# Mutational analysis of a nanobody designed against a GatB/YqeY domain

The target is a GatB/YqeY domain-containing protein from Alphaproteobacteria.

Target sequence: MPEHHPEPDHAGQMKARMRLDLKEAMKGKRAEEITVLRVLLAAIDNAEAPDIGSAPLQVAGLSNEVERLALSPEKLRAILAAEIADREQAAAQFAPLGQGERAEALLREAEIVRRYCGG

Starting nanobody, numbered sequentially rather than by an antibody scheme: EVQLVESGGGLVQPGGSLRLSCAASGFISPASTMGWFRQAPGQEREFVAAISVGSGSTDYSDSAEGRFTISRDNAKNTVYLQMNSLKPEDTGVYFCARIRRFGSGAPLYVWGQGTQVTVSS

Here is the predicted structure of the unmutated complex.
């Protein structure tokens, strides 16, 4: 019998990791990590949900289950990249306005997101 | 980086309809809100309608409610504004925006170029 089993859910494994990290951040009162992790979890959950404007797949002979596209590692990476880019863009806008502390905080948040990019 | 391109503006008679489109290039985080704003000559840009990318929740200005509908096609990365029962006071340049807020600070906007809507007989 093979010892390997398939990796069933990249997004689910990532969310489980993030939820554990969120619990630890809450224990340590690390506000920036808490904020980032809640946003990331919500973004991944939203990307897994069917859009009401997209037609659900109904296949004859199947149960009432709604078919969903599995969240690919590429889509997960795109979500994380977008969260980083938005924070870097905001930091670049705030720094010349004399809001350097706010810009630095956003860059720290971007680094928290990078922990999950695997790269 | 996100870029927005509006289309669908034009000249229409009072009581008519237009459908505006806003195509986004690049991935838009579900933490974002997409919105439509308009600006008449000599006036400040004013809010028209918004839709949450994540939840699909919508919001409308008083002047838009009941006449305009904002919607989003996730697969096409496009936001629409269906404008019905148009009035001359709806005349202006309509801008699409991606709105993102980090914490309690001012929102981060990405703006499109705008599309002209003219309601006149």
């Amino acid at each position: 019998m093979p010892e390997h089993h398939p990796e069933p859910d990249h997004a689910g494994q990532m969310k489980a990791r993030m939820r554990l990290d969120l619990k630890e951040a809450m224990k340590g009162k690390r506000a920036e990590e808490i904020t980032v992790l809640r946003v990331l979890l919500a973004a991944i959950d939203n990307a897994e949900a069917p859009d009401i404007g997209s037609a659900p797949l109904q296949v004859a002979g199947l149960s009432n289950e709604v078919e969903r596209l599995a969240l690919s590692p590429e889509k997960l990476r795109a979500i994380l990249a977008a969260e980083i880019a938005d924070r870097e863009q905001a930091a670049a806008q705030f720094a010349p306005l004399g809001q350097g502390e706010r810009a630095e905080a956003l860059l720290r948040e971007a680094e928290i997101v990078r922990r999950y990019c695997g790269g | 980086e996100v870029q927005l391109v509006e289309s669908g503006g034009g000249l229409v008679q009072p009581g008519g309809s237009l459908r505006l489109s806003c195509a986004a290039s690049g991935f838009i985080s579900p933490a974002s809100t997409m919105g439509w704003f308009r600006q008449a000559p000599g006036q400040e840009r004013e809010f028209v309608a918004a839709i949450s990318v994540g939840s699909g929740s919508t919001d409308y200005s008083d002047s838009a409610e009941g006449r305009f509908t904002i919607s989003r096609d996730n697969a096409k990365n496009t936001v629409y504004l269906q404008m019905n029962s148009l009035k001359p006071e709806d005349t202006g340049v309509y801008f699409c925006a991606r709105i993102r807020r980090f914490g309690s600070g001012a929102p981060l906007y990405v703006w499109g170029q705008g599309t002209q809507v003219t309601v006149s007989s």

None of these binders was made or assayed; all structures and binding effects are computed predictions.

## Step 1: Pro30 to Lys

With Pro30 mutated to Lys in CDR1, the predicted association of the binder with the target deteriorates sharply. Pro30 rests against target Ala43, whereas the Lys variant cannot be placed reliably on the target. A long, charged side chain may suit this small nonpolar contact poorly, or the loop may need the rigidity of proline. The starting design remains the current lead.

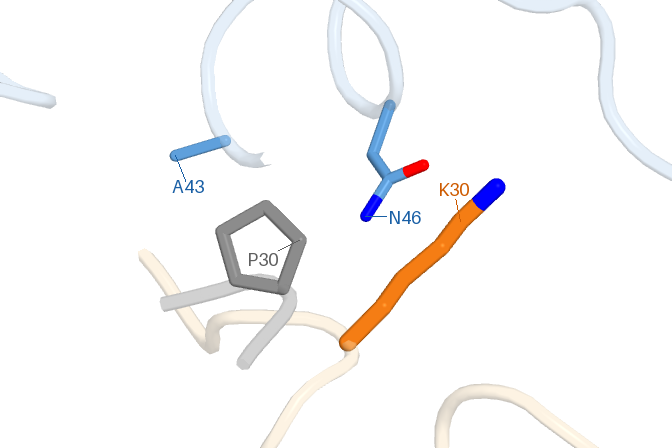
Binder Pro30 to Lys near target Ala43 and Asn46, with the old side chain in gray, the new one in orange and target residues in blue. Here and below, any dashes link polar atoms that lie close in one sampled model; the text follows the consensus of the predictions, so the two can differ.

## Step 2: Phe102 to Asp

The Phe102 to Asp variant's engagement with the target is predicted to fade markedly. In the current lead, this CDR3 residue lies against target Asp86, Arg87, Ala90 and Leu106 and forms a backbone hydrogen bond with target Arg102. The variant has no well-defined binding mode. Asp probably cannot replace the ring's broad nonpolar surface, and the mutation is discarded.

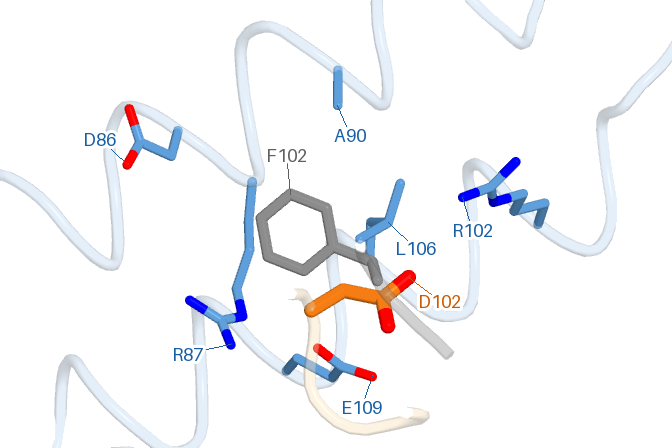
Binder Phe102 to Asp, with target Asp86, Arg87, Ala90, Arg102, Leu106 and Glu109.

## Step 3: Gly54 to Thr

Introducing Gly54 to Thr into CDR2 leaves predicted affinity essentially unchanged. Gly54 only grazes target Asn46, and Thr makes no persistent contact. The binder shifts: its Phe27 reaches target Ala43, its Pro107 gains a backbone hydrogen bond to target Gln93, and its Leu108 trades target Gln93 for Asp86. These rearrangements bring no evident net benefit, and Gly54 is retained.

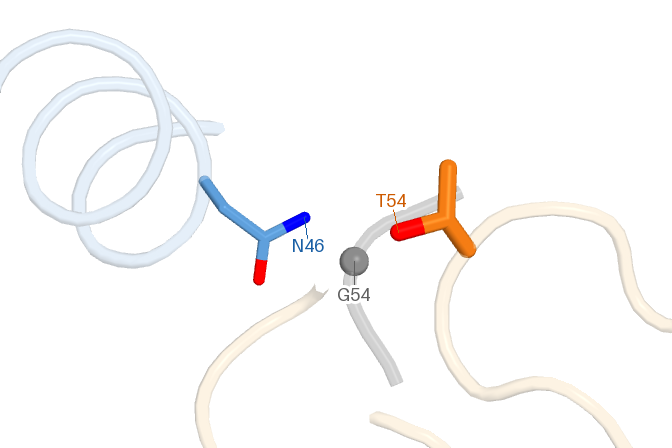
Binder Gly54 to Thr beside target Asn46.

## Step 4: Phe102 to Lys

The computed affinity of the Phe102 to Lys variant is far lower than that of the current lead. No dependable complex emerges, so new contacts cannot be assigned. Although a positive charge might seem to complement target Asp86, Lys fares poorly just as Asp does, suggesting that the surface around target Ala90 and Leu106 calls for nonpolar bulk. The binder keeps Phe102.

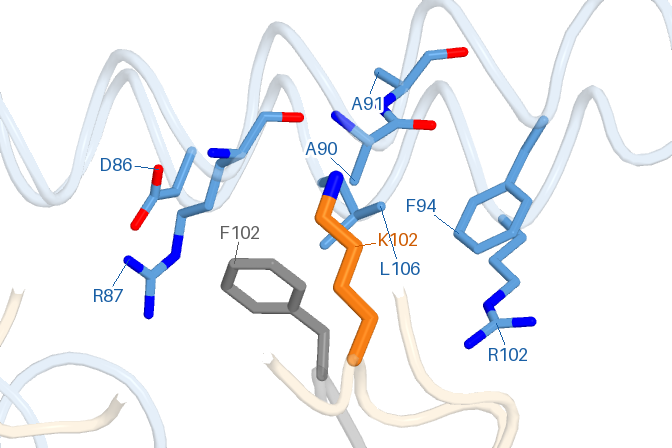
Binder Phe102 to Lys, superimposed on the earlier design's pose, with target Asp86, Arg87, Ala90, Ala91, Phe94, Arg102 and Leu106.

## Step 5: Ala106 to Asp and Tyr109 to Ile

With Ala106 to Asp and Tyr109 to Ile together in CDR3, the modelled association improves. Ala106 only brushes target Phe94 and Arg102, whereas Asp106 makes a backbone hydrogen bond with that arginine. Neither Tyr nor Ile at binder position 109 holds a steady contact.

Elsewhere, binder Phe27 gains target Ala43, binder Leu108 moves from target Gln93 to Asp86, and binder Asp73 approaches the similarly charged target Asp51. The new hydrogen bond may contribute, as may an indirect effect of Ile109 on the loop, but the two mutations are not separated here. Both enter the current lead.

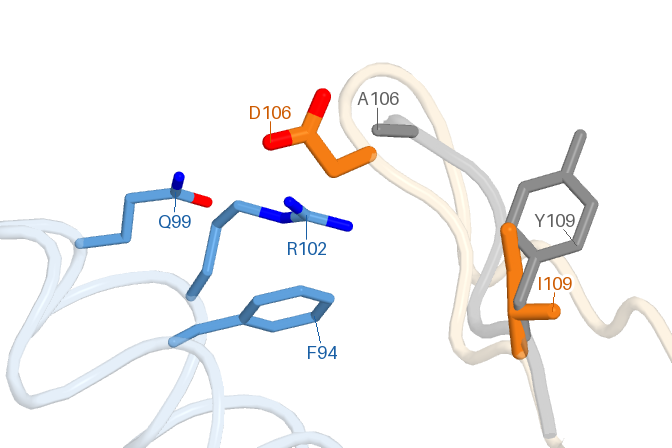
Binder Ala106 to Asp and Tyr109 to Ile, with target Phe94, Gln99 and Arg102.

## Step 6: Asp106 to Pro

The Asp106 to Pro variant's engagement is expected to remain about steady. The backbone hydrogen bond to target Arg102 gives way to packing against target Phe94. Proline rings often sit well on aromatic surfaces, so one interaction plausibly compensates for the other, and a negative charge appears dispensable here. The current lead retains Asp106.

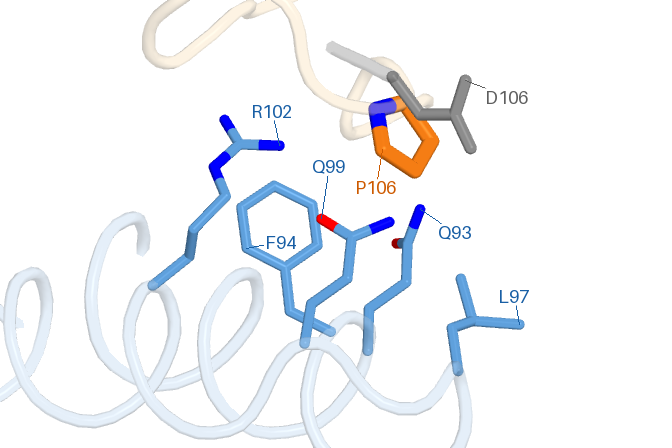
Binder Asp106 to Pro, with target Gln93, Phe94, Leu97, Gln99 and Arg102.

## Step 7: Ser104 to Arg

Introducing Ser104 to Arg into CDR3 has little effect on computed affinity. Both residues make a backbone hydrogen bond with target Arg102, and the longer side chain adds no contact. The interaction therefore seems indifferent to this change in size and charge. The mutation is not carried forward.

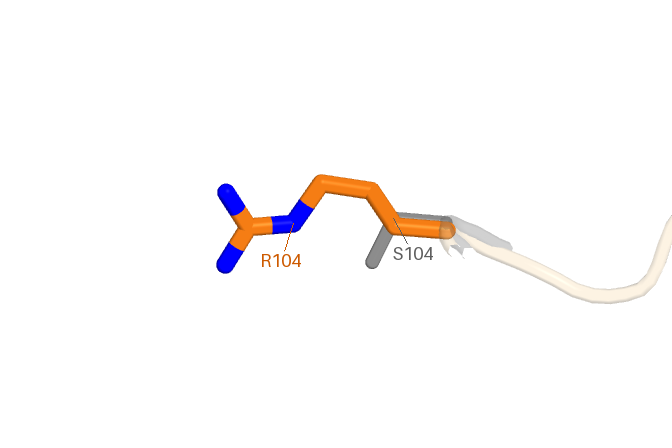
Binder Ser104 to Arg, with no target residue near enough to be drawn.

## Step 8: Arg100 to Glu

Compared with the current lead, the Arg100 to Glu variant has much lower predicted affinity. Arg100, in CDR3, forms salt bridges with target Glu83 and Asp86, despite lying close to target Arg87. With Glu, no credible bound arrangement is found. Repulsion from the two acids probably outweighs any attraction to the target's arginine, and binder Arg100 stays.

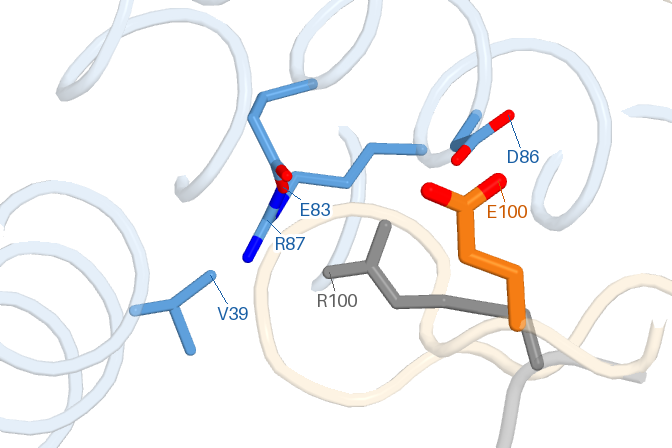
Binder Arg100 to Glu, overlaid on the earlier design's pose, with target Val39, Glu83, Asp86 and Arg87.

## Step 9: Arg100 to Lys and Leu108 to Ile

With Arg100 to Lys and Leu108 to Ile in CDR3, association is predicted to deteriorate. Lys100 preserves both salt bridges, remains near target Arg87 and also packs against target Asp86. Leu108 contacts target Asp86, Gln89 and Ala90, while Ile108 contacts target Ala90, Phe94 and Arg102.

The binder repositions, gaining a backbone hydrogen bond between its Val2 and target Gln89, while its Phe27 and Asp73 move away from target Ala43 and Asp51, respectively. Two conservative mutations can thus alter the overall fit, although neither can be blamed individually. Both are discarded.

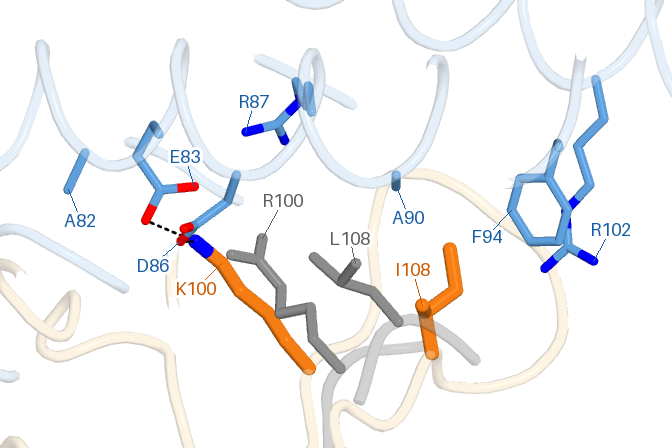
Binder Arg100 to Lys and Leu108 to Ile, with target Ala82, Glu83, Asp86, Arg87, Ala90, Phe94 and Arg102.

## Step 10: Phe102 to Asp

Built now on the lead containing Asp106 and Ile109, the Phe102 to Asp variant shows greatly weakened engagement in the model. Asp102 forms a salt bridge with target Arg102 and still touches target Leu106, but it sits near the negative target Glu109 and lacks the ring's contacts with target Asp86, Arg87 and Ala90.

Among other changes in the shifted complex, binder Gly103 and Pro107 gain backbone hydrogen bonds to target Glu109 and Arg102, respectively. The added polar interactions apparently cannot make up for the lost aromatic packing. The current lead is unchanged.

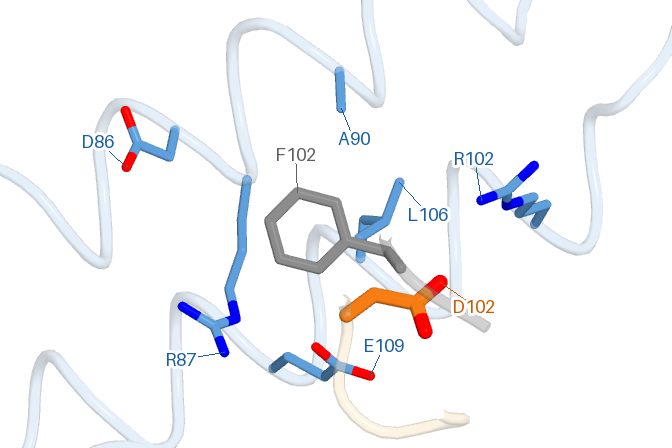
Binder Phe102 to Asp among target Asp86, Arg87, Ala90, Arg102, Leu106 and Glu109.

## Step 11: Thr33 to Lys

Introducing Thr33 to Lys into CDR1 increases predicted affinity. Neither residue has a stable contact with the target. Binder Phe27 exchanges target Ala43 for Ala78, binder Pro30 loses a contact with target Asn46, and binder Leu108 loses one with target Asp86. These changes do not clearly explain the gain, which may arise indirectly through loop positioning. Lys33 joins the current lead.

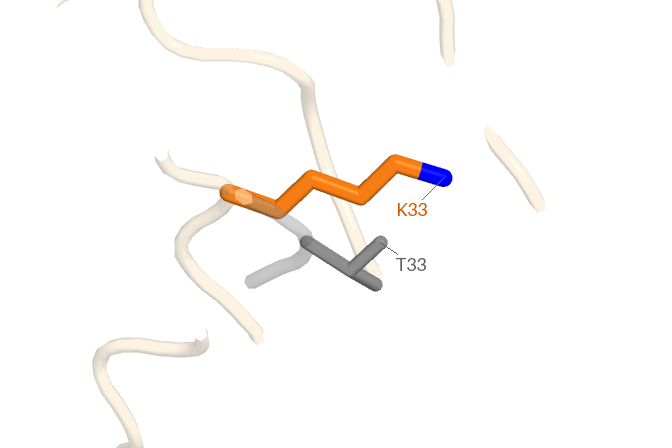
Binder Thr33 to Lys, with no target residue within drawing range.

## Step 12: Arg100 to Val

The modelled affinity of the Arg100 to Val variant is lower than that of the current lead. Val touches target Asp86 but cannot form the salt bridges to target Glu83 and Asp86. Together with the larger penalty for Glu, this suggests that the site rewards positive charge and that packing alone is insufficient. Binder Arg100 is retained.

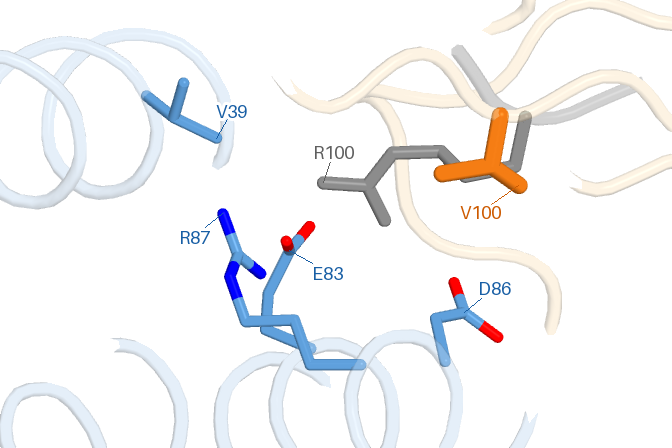
Binder Arg100 to Val, with target Val39, Glu83, Asp86 and Arg87.

## Step 13: Asp106 to Gly

With Asp106 mutated to Gly, the computed association weakens. Gly makes only glancing contact with target Phe94 and Arg102, offering neither the hydrogen bond of Asp nor the packing of Pro, and it may also loosen the loop. The contact changes that accompanied Lys33 are reversed, including binder Phe27 returning from target Ala78 to Ala43. The current lead keeps Asp106.

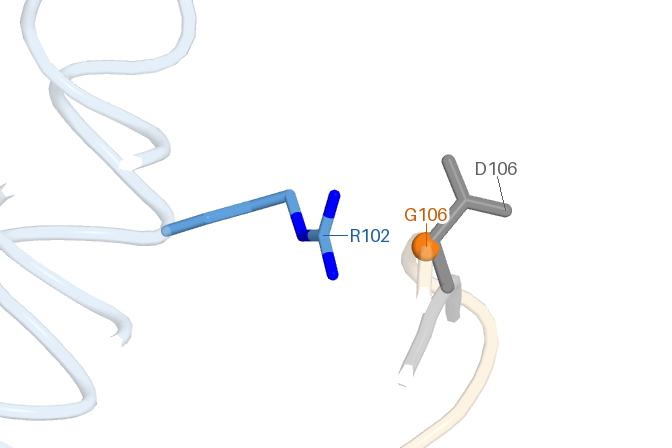
Binder Asp106 to Gly beside target Arg102.

## Step 14: Leu108 to Ser

The Leu108 to Ser variant's engagement with the target is predicted to intensify. Leu108 lies against target Gln89 and Ala90. Ser keeps the alanine contact and hydrogen-bonds to target Gln93, which also gains a backbone hydrogen bond with binder Ile109. A small hydroxyl-bearing side chain plausibly complements the glutamine amide while letting the neighboring backbone approach. Ser108 is adopted into the current lead.

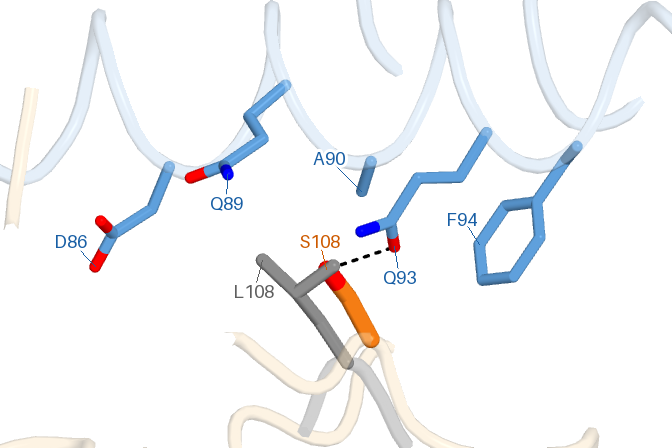
Binder Leu108 to Ser, with target Asp86, Gln89, Ala90, Gln93 and Phe94.

## Step 15: Gly105 to Glu

Introducing Gly105 to Glu into CDR3 decreases the expected affinity. Gly scarcely reaches target Arg102, whereas Glu packs against it and forms a salt bridge. However, binder Phe102 loses its backbone hydrogen bond to the same arginine, binder Phe27 loses target Lys75, and binder Pro30 picks up target Asn46. The new charge pair seems to cost more in existing contacts than it contributes, so Gly105 stays.

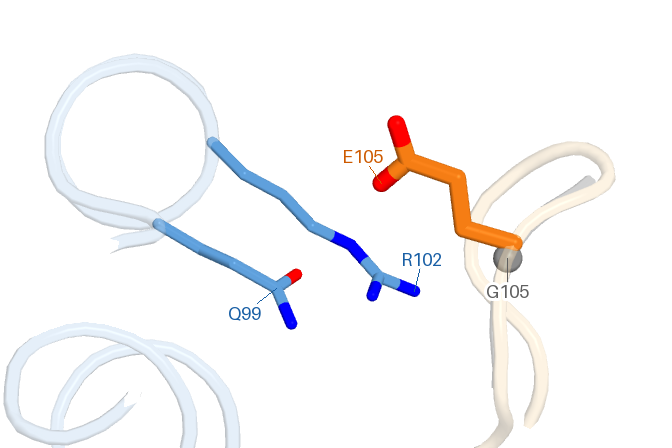
Binder Gly105 to Glu, with target Gln99 and Arg102.

## Step 16: Pro107 to Tyr

Relative to the current lead, the Pro107 to Tyr variant's predicted affinity is far lower. Either residue only skims target Phe94, but the surrounding CDR3 contacts change. Binder Phe102 and Asp106 both lose their backbone hydrogen bonds to target Arg102, and Asp106 instead forms a salt bridge with it and leans on target Phe94. In CDR1, Phe27 loses target Ala78 and Pro30 gains target Asn46. Pro107 probably holds the loop in a shape suited to those hydrogen bonds, and it is retained.

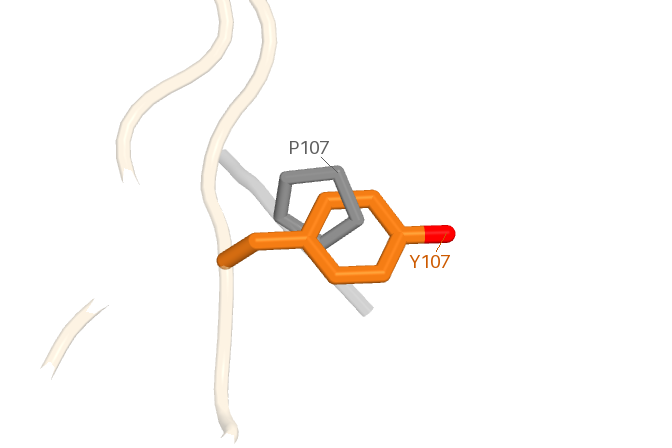
Binder Pro107 to Tyr, with no target residue close enough to appear.

## Step 17: Asp106 to Trp

With Asp106 mutated to Trp, the modelled association deteriorates. The backbone hydrogen bond to target Arg102 persists, the indole gains no packing, and binder Pro30 comes into contact with target Asn46. The contacts offer no clear cause, although a large hydrophobic group without a partner may be unfavorable. The mutation is dropped.

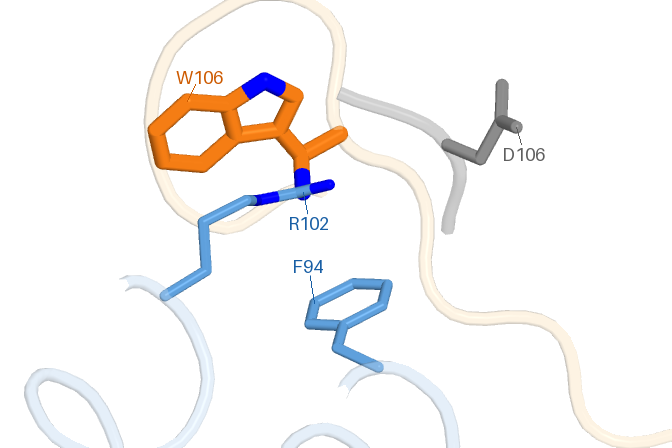
Binder Asp106 to Trp, with target Phe94 and Arg102.

## Step 18: Phe102 to Tyr

The Phe102 to Tyr variant's engagement is predicted to fade. Tyr keeps the contacts with target Arg87, Ala90 and Leu106 and the backbone hydrogen bond to target Arg102, but no longer packs against target Asp86. Binder Ser104 gains a backbone hydrogen bond to target Arg102. Meanwhile, binder Phe27 leaves target Lys75 and Ala78 for Ala43, and binder Pro30 meets target Asn46. Accommodating the extra hydroxyl may disturb the fit as far away as CDR1. The binder retains Phe102.

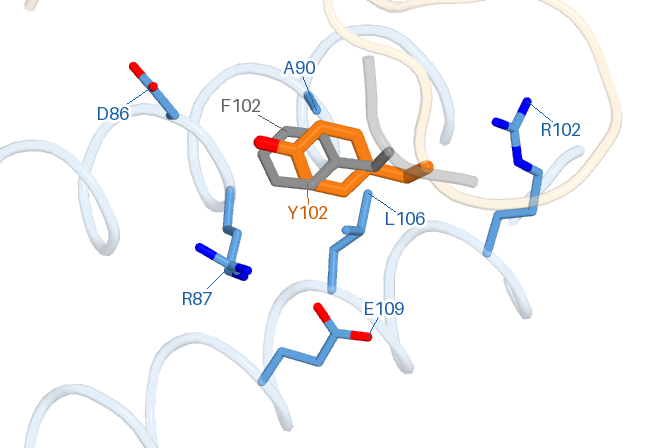
Binder Phe102 to Tyr, with target Asp86, Arg87, Ala90, Arg102, Leu106 and Glu109.

## Final design and interface preferences

The best design carries Thr33 to Lys, Ala106 to Asp, Leu108 to Ser and Tyr109 to Ile. Its predicted binding is far better than that of the starting nanobody, and its interface is modelled with confidence.

Final sequence: EVQLVESGGGLVQPGGSLRLSCAASGFISPASKMGWFRQAPGQEREFVAAISVGSGSTDYSDSAEGRFTISRDNAKNTVYLQMNSLKPEDTGVYFCARIRRFGSGDPSIVWGQGTQVTVSS

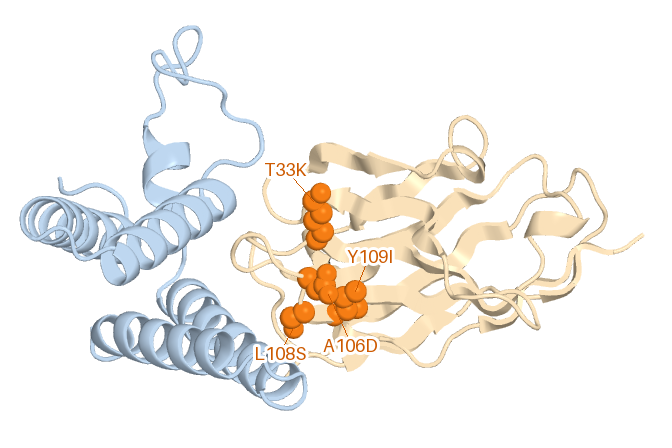
The whole final complex, with the target in pale blue, the binder in pale orange and side chains that differ from the start as orange spheres.

The predictions favor a binder that meets this helical surface with both positive charge and nonpolar packing. Binder Arg100 pairs with target Glu83 and Asp86, and binder Phe102 covers target Asp86, Arg87, Ala90 and Leu106, where an unsubstituted phenyl ring outperforms every alternative tried. Compact Pro30 is preferred to Lys against target Ala43. Three further binder residues support the interface but are not varied: Phe27 lies on target Lys75, Ala78, Ile79 and Ala82, Ser29 hydrogen-bonds to target Glu83, and Arg98 forms a salt bridge with target Asp86.

Along the rest of CDR3, the models favor a loop that maintains backbone hydrogen bonds with target Arg102 and Gln93. In the binder this means Gly105, Asp or Pro at 106, Pro107 and a small, polar Ser108, while position 104 accepts Ser or Arg. Binder Lys33 is favored without a direct contact, and Ile109 is assessed only together with Asp106.

The predictions disfavor acidic or nonpolar replacements for binder Arg100, charge or an added hydroxyl at binder position 102, Gly or Trp at 106, and the tested replacements of Pro30 and Pro107. They also argue against gaining a salt bridge to target Arg102 at the expense of the aromatic packing or backbone hydrogen bonds already in place.